The target is a PemK-like protein from Parabacteroides, possibly a single domain of it, and the binder is a nanobody of 113 residues.

Target sequence: MKVHQRDIIEVNYLFPDGTTKPHMAIVVSNDELQETEDFFYIAMISSKNYNPQYTYPLDNEMLTKPLSKKSYVICQLIGGYTERDVVKICSRIKSPAFQEVIEKIKQTIF

Starting nanobody: EVQLVESGGGVVQPGGSLRLSCVASRIDFPKRRMAWYRQTPGNQRDWLATIYIAGETEYADSVKGRFTVSRDNAKNTVYLQMNSLRPEDTALYYCRDTTYDYWGQGTLVTVSS

Backbone model:
């Protein structure tokens, strides 16, 4: 399933214990990367705010469709996935909020 | 301790204007996404406007064109300019630091003749 930057998706996420299951994520890479290299980068989304210094809170007003739970972008948990890993597209974050997600990822990792 | 203190509420006639202020203390205000909400008795808080860190703004359809959110980072203050007020704008108005989910105590706005 083809995805676009800023999409909020369910992806078959590989957890540290070796299990794979559907989990919410936001597509952070640009669309050209997916077109040329056949993969894309995501940041994990969780309903739990375990480490607030590294998270970006999602409010429904910044989304095209509301999420069922209060959710947070976990900006230190970046991963590479392919179209085959996508379960569904759930929502999309609006551009001003997305720029802040990117800035938070930059401050967290780089 | 973190405090968000709203002010500027009051009684105003329909068609009038008010400017609300929210002064923040003990937060890194220039790095916070701020928003305004309002609440009537028996209802959930309704989102009105958001101002992003870089100064971009978004508005609920019900207030677009009438309300303007702005910020002054030097004063740790977010503002809500409310024009063309209607009786249905009567509510308790809250500011919120949406980055860390802090809320103010609210300021009451009453629009009536």
């Amino acid at each position: 399933m083809k995805v676009h930057q800023r999409d909020i998706i369910e992806v078959n996420y590989l957890f540290p214990d070796g299990t794979t299951k559907p989990h919410m994520a936001i597509v952070v890479s640009n669309d050209e990367l997916q077109e040329t290299e056949d993969f894309f980068y995501i940041a994990m989304i969780s309903s739990k705010n375990y480490n607030p210094q590294y998270t970006y809170p999602l409010d429904n007003e910044m989304l095209t469709k509301p999420l069922s739970k209060k959710s947070y972008v976990i900006c230190q948990l970046i991963g590479g996935y392919t179209e085959r890993d996508v379960v569904k597209i759930c929502s999309r974050i609006k551009s001003p909020a997305f720029q802040e997600v990117i800035e938070k990822i930059k401050q967290t990792i780089f | 301790e973190v405090q968000l203190v709203e002010s500027g509420g009051g009684v105003v006639q329909p068609g009038g204007s008010l400017r609300l202020s929210c002064v923040a203390s003990r937060i890194d205000f220039p790095k916070r996404r701020m928003a305004w909400y309002r609440q009537t008795p028996g209802n959930q808080r309704d989102w009105l406007a958001t101002i992003y860190i870089a100064g971009e703004t978004e508005y609920a359809d019900s207030v677009k064109g009438r309300f303007t959110v702005s910020r002054d980072n030097a004063k740790n203050t977010v503002y809500l300019q409310m024009n063309s007020l209607r009786p249905e704008d009567t509510a308790l108005y809250y500011c919120r630091d949406t980055t860390y989910d802090y809320w103010g105590q609210g300021t009451l706005v009453t629009v009536s003749s």

The site on the target combines a strand (Y56, P57), loop residues (including D59, E61, M62, K70 and K94) and a helix (P96, A97, E100). Both chains are numbered sequentially, without an antibody numbering scheme. Every structure and binding outcome here comes from a computer prediction, not a lab measurement. Each round mutates the nanobody, working from the running best.

Problem: Round 1 changes I to M at position 53 in CDR2 and T to S at position 98 in CDR3. I53 rests against target E100 and hydrogen bonds to it through the backbone, while T98 grazes target P57 and D59. What happens?

Solution: Predicted affinity increases, and both mutations carry forward. Their own contacts are unchanged, but binder T50 gains a hydrogen bond to target E61, and binder E58 a salt bridge to target K94. Flexible methionine may let CDR2 settle better, though this round cannot separate the mutations.

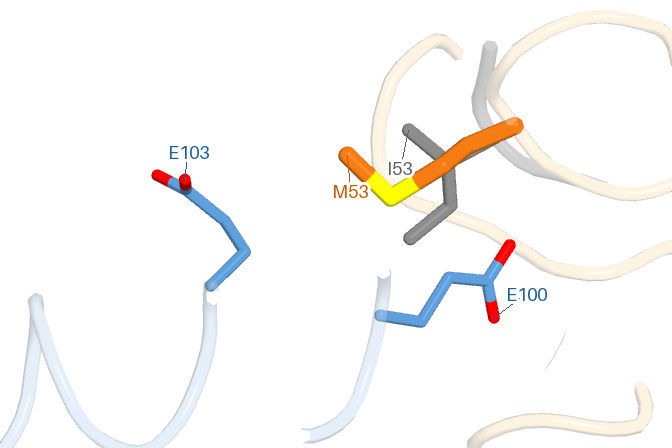
I to M at position 53 near target E100 and E103, with the old side chain gray, the new one orange and target residues blue. Dashes in these pictures mark polar contacts in a single prediction; a bond that most other predictions lack is treated as absent in the text.

Problem: Round 2 tries R to W at position 33 in CDR1 and E to Y at position 58 in CDR2. R33 hydrogen bonds to target Y56 and the P57 backbone, pairs with D59 and leans on M62. E58 pairs with target K94. How do aromatics fare here?

Solution: The variant ranks far lower, with no reliable binding arrangement. Neither ring can form a salt bridge, a plausible cause.

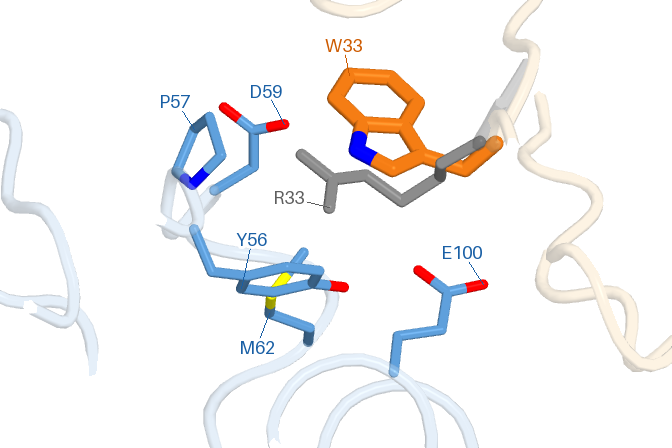
R to W at position 33, overlaid on the earlier pose, near target Y56, P57 and D59.

Problem: Round 3 makes Y to F at position 52 in CDR2 and M to S at position 53. Y52 lies against target P96, A97 and E100, and M53 against E100. What does trimming them do?

Solution: It is predicted to destabilize the complex. F52 keeps the same neighbors. S53 trades packing on target E100 for another hydrogen bond, and binder T50 loses its bond to target E61. Side-chain bulk at 53 may matter more than added polarity.

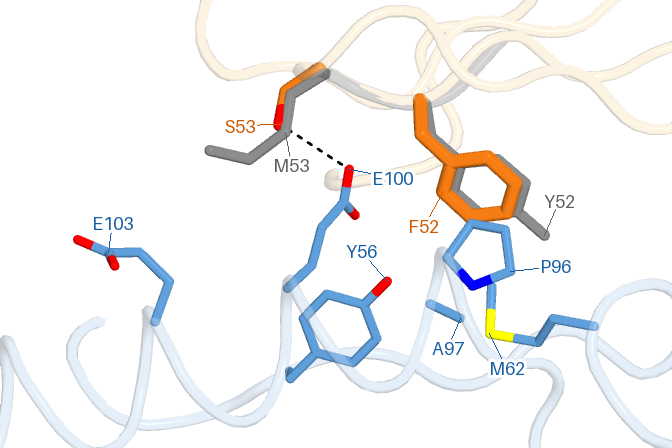
Y to F at position 52 and M to S at position 53, near target P96, A97 and E100.

Problem: Round 4 changes E to D at position 56, a CDR2 residue touching target P96. Does length matter when the charge stays?

Solution: The design is predicted to bind better and becomes the running best. D56 still touches target P96, and binder R33 gains a salt bridge to target E100. The shorter acid may subtly shift the neighboring loops.

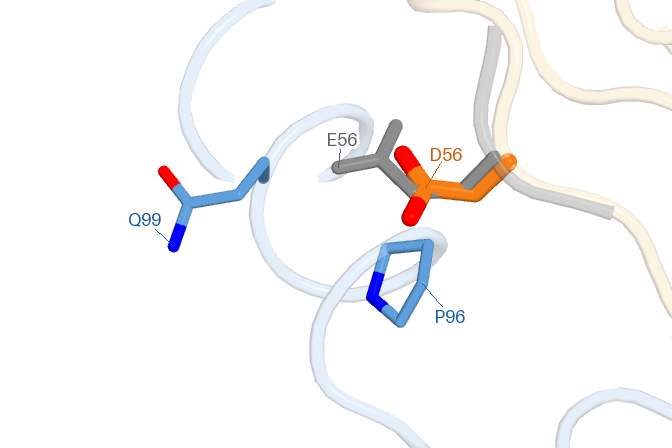
E to D at position 56, near target P96 and Q99.

Problem: Round 5 combines Y to F at position 52 with D to S at position 56. Both old residues touch target P96, and Y52 also meets A97 and E100. What follows?

Solution: Predicted affinity decreases. Both replacements keep those contacts, but binder R33 loses its bridge to target E100, and binder T50 its packing on target E61. Aspartate may help position the loop, though either mutation could be responsible.

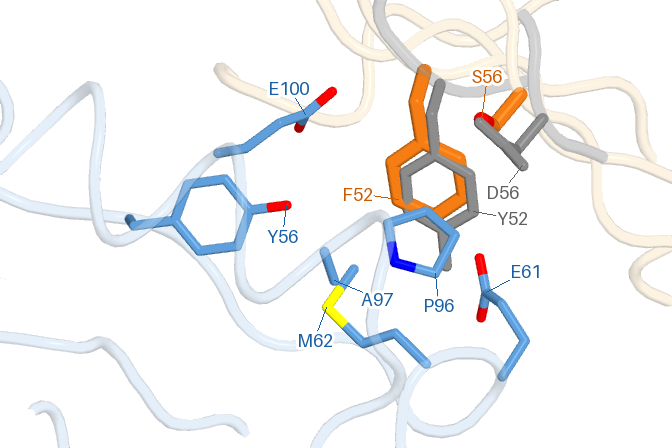
Y to F at position 52 and D to S at position 56, near target P96, A97 and E100.

Problem: Round 6 tries Y to L at position 52, against the target helix, and S to G at position 98, which brushes target P57 and D59. How do smaller residues do?

Solution: This is a poorer predicted binder. L52 reaches the same helix residues, G98 brushes only target P57, and binder R33's bridge to target E100 disappears. Leucine may cover the helix less well than a flat ring, or glycine may loosen CDR3.

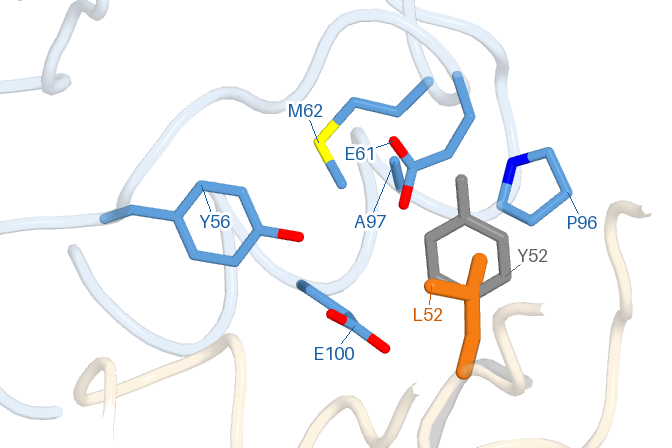
Y to L at position 52, near target P96, A97 and E100.

Problem: Round 7 makes M to I at position 53, restoring the starting residue beside target E100. What is the effect?

Solution: Predicted affinity drops sharply. I53 contacts target E100 just as methionine does, and only binder T50's packing on target E61 is lost, which hardly explains so large a fall. Still, this lone mutation shows that methionine matters, perhaps because isoleucine branches close to the backbone and fits less easily.

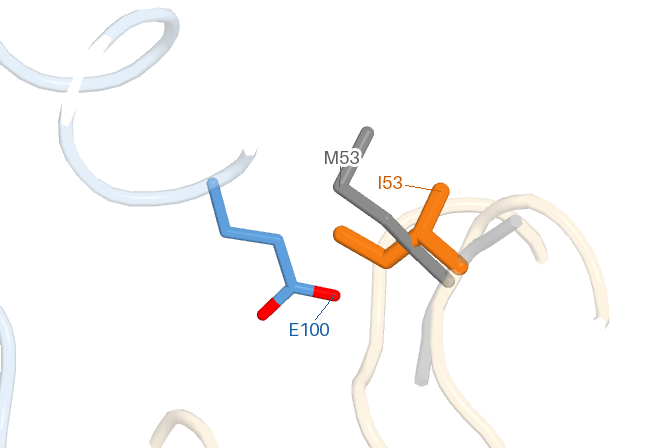
M to I at position 53, near target E100.

Problem: Round 8 pairs Y to F at position 52 with E to L at position 58. Y52 sits on the target helix, and E58 forms a salt bridge with target K94. What does a more hydrophobic CDR2 do?

Solution: It is predicted to stabilize the complex, and both mutations join the running best. F52 adds target M62 to its helix contacts, and L58 nestles against target E61, M62 and K94. A shared hydrophobic patch over M62 seems to outweigh the losses: the K94 bridge, binder R33's bridge to target E100, and binder T50's packing on target E61.

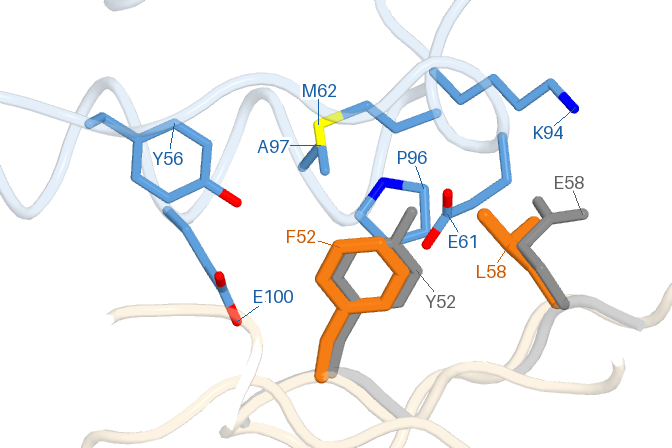
Y to F at position 52 and E to L at position 58, near target M62, K94 and P96.

Problem: Round 9 changes R to Y at position 96 in CDR3. This arginine pairs with target D59 but sits near the like charge of target K70. Which influence counts for more?

Solution: The variant is predicted to bind far worse, and it cannot be placed confidently on the target. The salt bridge probably outweighs any repulsion.

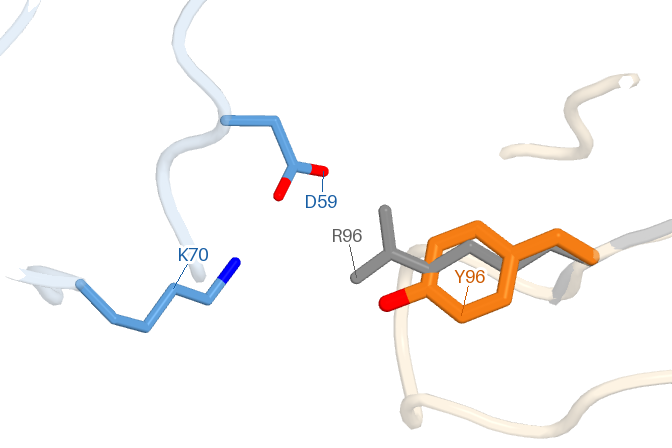
R to Y at position 96, overlaid on the earlier pose, near target D59 and K70.

Problem: Round 10 makes F to Y at position 52, where the ring touches target M62, P96, A97 and E100. Does a hydroxyl make a difference?

Solution: The design ranks lower. Y52 loses target M62, binder L58 loses target K94, and framework residue W47 loses a hydrogen bond to target E61. With leucine at 58, the polar hydroxyl seems to disturb the hydrophobic patch.

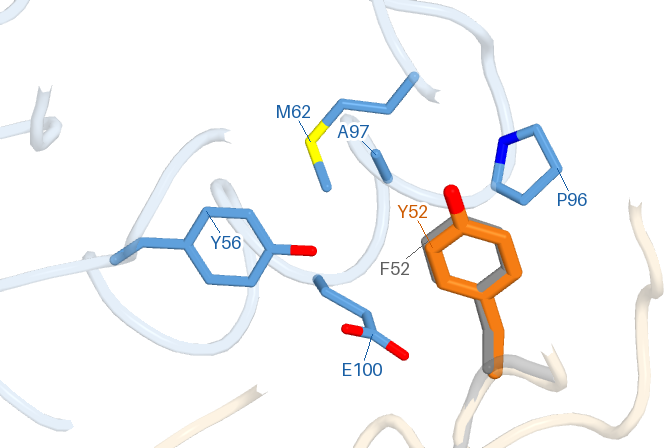
F to Y at position 52, near target M62, P96 and A97.

Problem: Round 11 tries F to W at position 52 and L to Y at position 58. Both old residues touch target M62, with F52 also on the helix and L58 on E61 and K94. What does extra bulk do?

Solution: It is predicted to destabilize the complex severely, leaving no trustworthy pose. One or both larger rings may overfill the space.

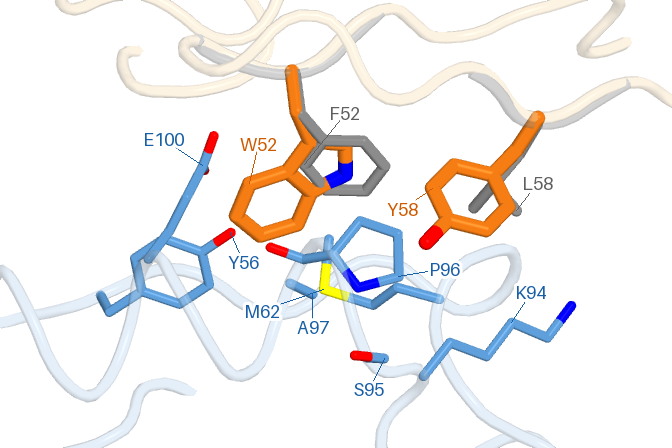
F to W at position 52 and L to Y at position 58, overlaid on the earlier pose, near target M62, K94 and P96.

Problem: Round 12 changes R to H at position 96, the binder residue paired with target D59 and close to K70. How does histidine compare?

Solution: Predicted affinity decreases. H96 makes no consistent contact with the target. Shorter and mostly uncharged, it probably cannot replace the salt bridge, as with tyrosine.

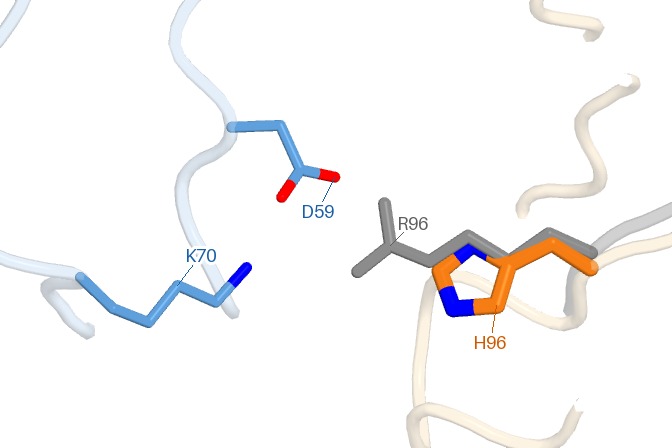
R to H at position 96, near target D59 and K70.

Problem: Round 13 combines R to N at position 33 with F to W at position 52. R33 engages target Y56, P57, D59 and M62 and lies near K70, while F52 spans M62 and the helix. What results?

Solution: The variant ranks far lower, and its placement is uncertain. Asparagine lacks arginine's reach and charge, and tryptophan may crowd the helix, so either could be the cause.

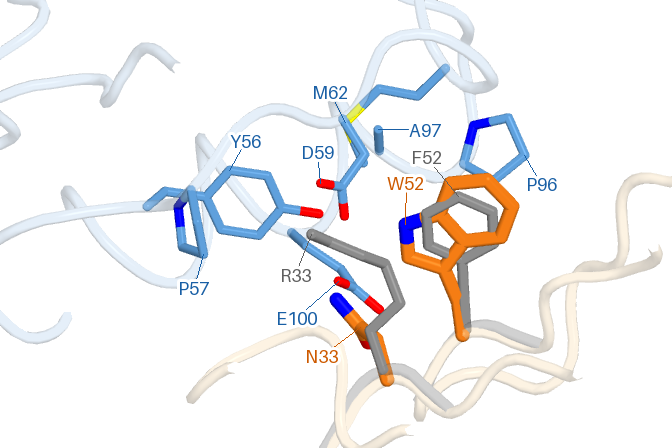
R to N at position 33 and F to W at position 52, overlaid on the earlier pose, near target D59, M62 and P96.

Problem: Round 14 makes R to K at position 33 and S to A at position 98. R33 spans target Y56, P57, D59 and M62, and S98 skims P57 and D59. What comes of these conservative swaps?

Solution: This is a much poorer predicted binder. A98 skims the same residues. K33 keeps target Y56 and M62 but loses the P57 and D59 bonds. Binder Y37 gains a hydrogen bond to target E61, while binder T50 and L58 lose their contacts with it and F52 leaves target M62. Lysine's single amino group probably cannot serve as many partners as arginine's broad tip.

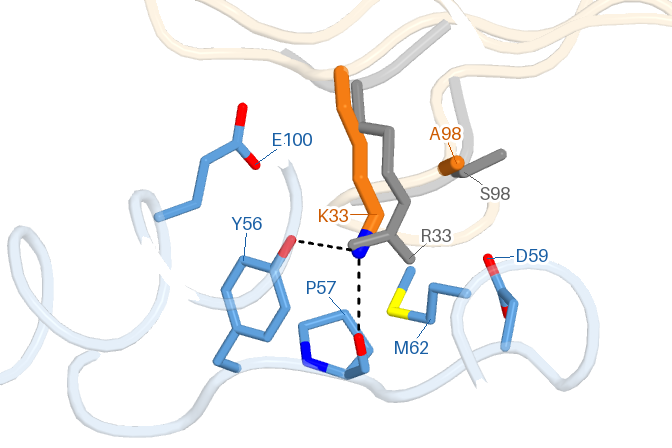
R to K at position 33 and S to A at position 98, near target Y56, P57 and D59.

Problem: Round 15 tries F to Y at position 52 with T to I at position 99 in CDR3. F52 covers target M62 and the helix, and T99 just reaches target P57. How does the pair do?

Solution: Predicted affinity is about the same, so the running best stays. Y52 again loses target M62, and binder L58 loses target K94, while I99 lightly touches target Y56 and P57. Since tyrosine alone ranks lower, isoleucine may be compensating.

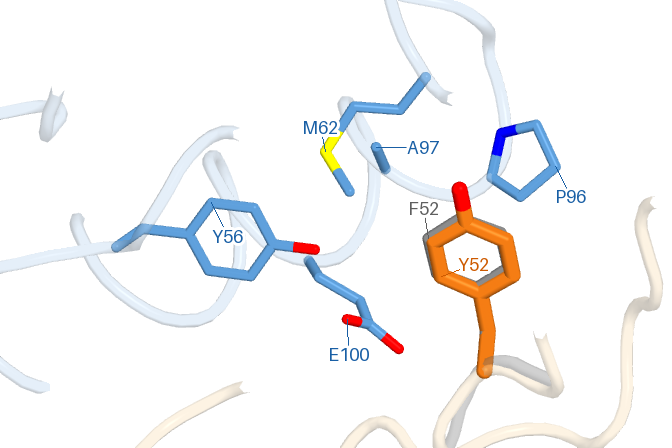
F to Y at position 52, near target M62, P96 and A97.

Problem: Round 16 changes R to S at position 33 and T to N at position 99. R33 bonds to target Y56, P57 and D59, and T99 grazes P57. What do short polar residues offer?

Solution: Predicted affinity falls steeply, with no dependable pose. Losing arginine's network is the likelier cause, although N99 is not tested alone.

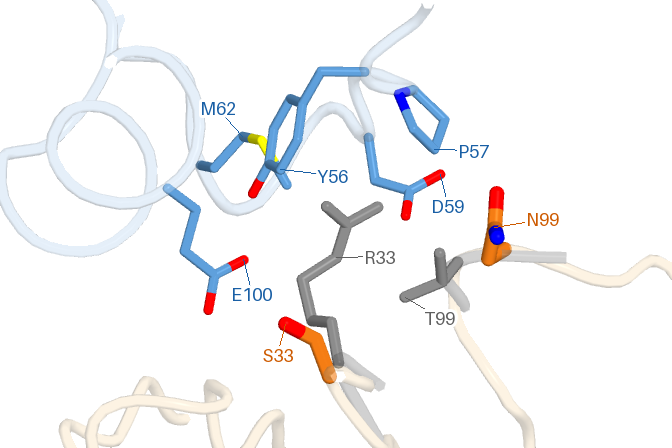
R to S at position 33 and T to N at position 99, overlaid on the earlier pose, near target Y56, P57 and D59.

Problem: Round 17 pairs R to L at position 33 with F to W at position 52. Both old residues touch target M62, R33 from the strand side and F52 from the helix side. What happens?

Solution: The variant is predicted to bind far worse, again without a credible pose. Leucine's side chain cannot make arginine's polar bonds, and tryptophan may be too large.

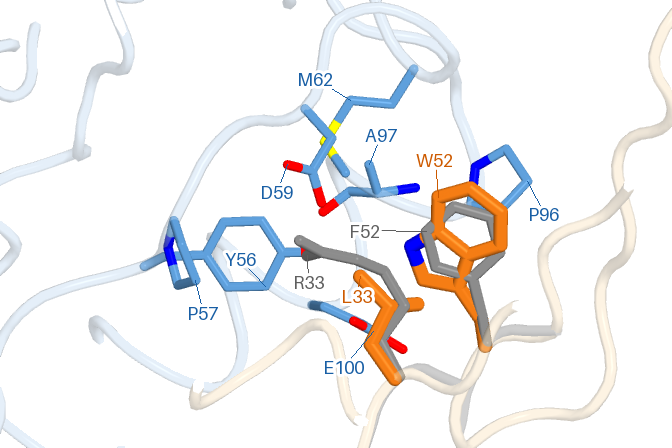
R to L at position 33 and F to W at position 52, overlaid on the earlier pose, near target D59, M62 and P96.

Problem: Round 18 makes K to N at position 31 in CDR1 and T to I at position 99. K31 has no lasting target contact, and T99 brushes target P57. Do these peripheral positions matter?

Solution: The design ranks higher, and both mutations are kept. N31 also lacks steady contact, while I99 lightly meets target Y56 and P57. Hydrophobic contact there would fit round 15, but it is faint, and N31 may contribute.

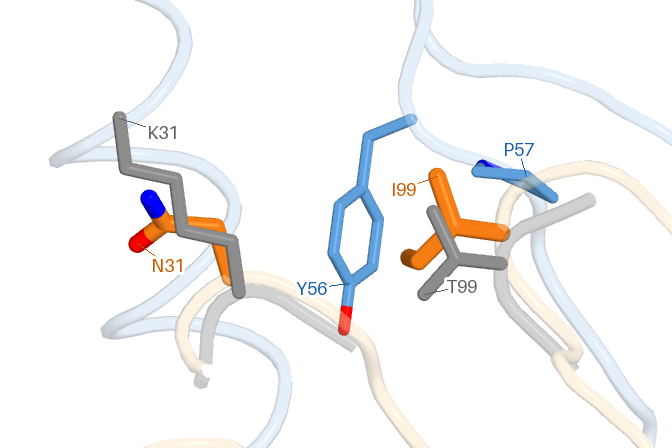
T to I at position 99 and K to N at position 31, with target Y56 and P57.

That design is the overall best, predicted to bind far better than the start and with a confidently modelled interface. It carries N31, F52, M53, D56, L58, S98 and I99.

Final nanobody: EVQLVESGGGVVQPGGSLRLSCVASRIDFPNRRMAWYRQTPGNQRDWLATIFMAGDTLYADSVKGRFTVSRDNAKNTVYLQMNSLRPEDTALYYCRDSIYDYWGQGTLVTVSS

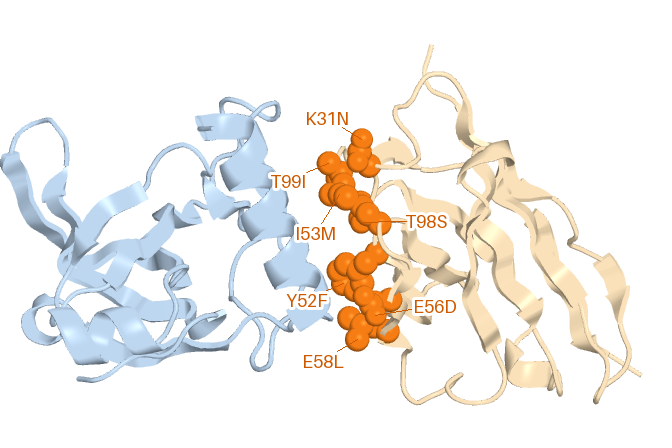
The final complex, with the target pale blue, the binder pale orange and side chains that differ from the start as orange spheres.

The predictions favor arginines at binder positions 33 and 96, both paired with target D59, with R33 also bonding to target Y56 and P57. They favor moderate hydrophobic bulk in CDR2: F52 and L58 around target M62, and flexible M53 against target E100. Short, acidic D56 suits the spot beside target P96, binder W47 and T50 hydrogen bond to target E61, and isoleucine at 99 may help at the edge.

They disfavor replacing either arginine, or putting isoleucine at 53. Lysine at 33, tryptophan at 52 and tyrosine at 58 also look best avoided, though each appears only alongside another mutation.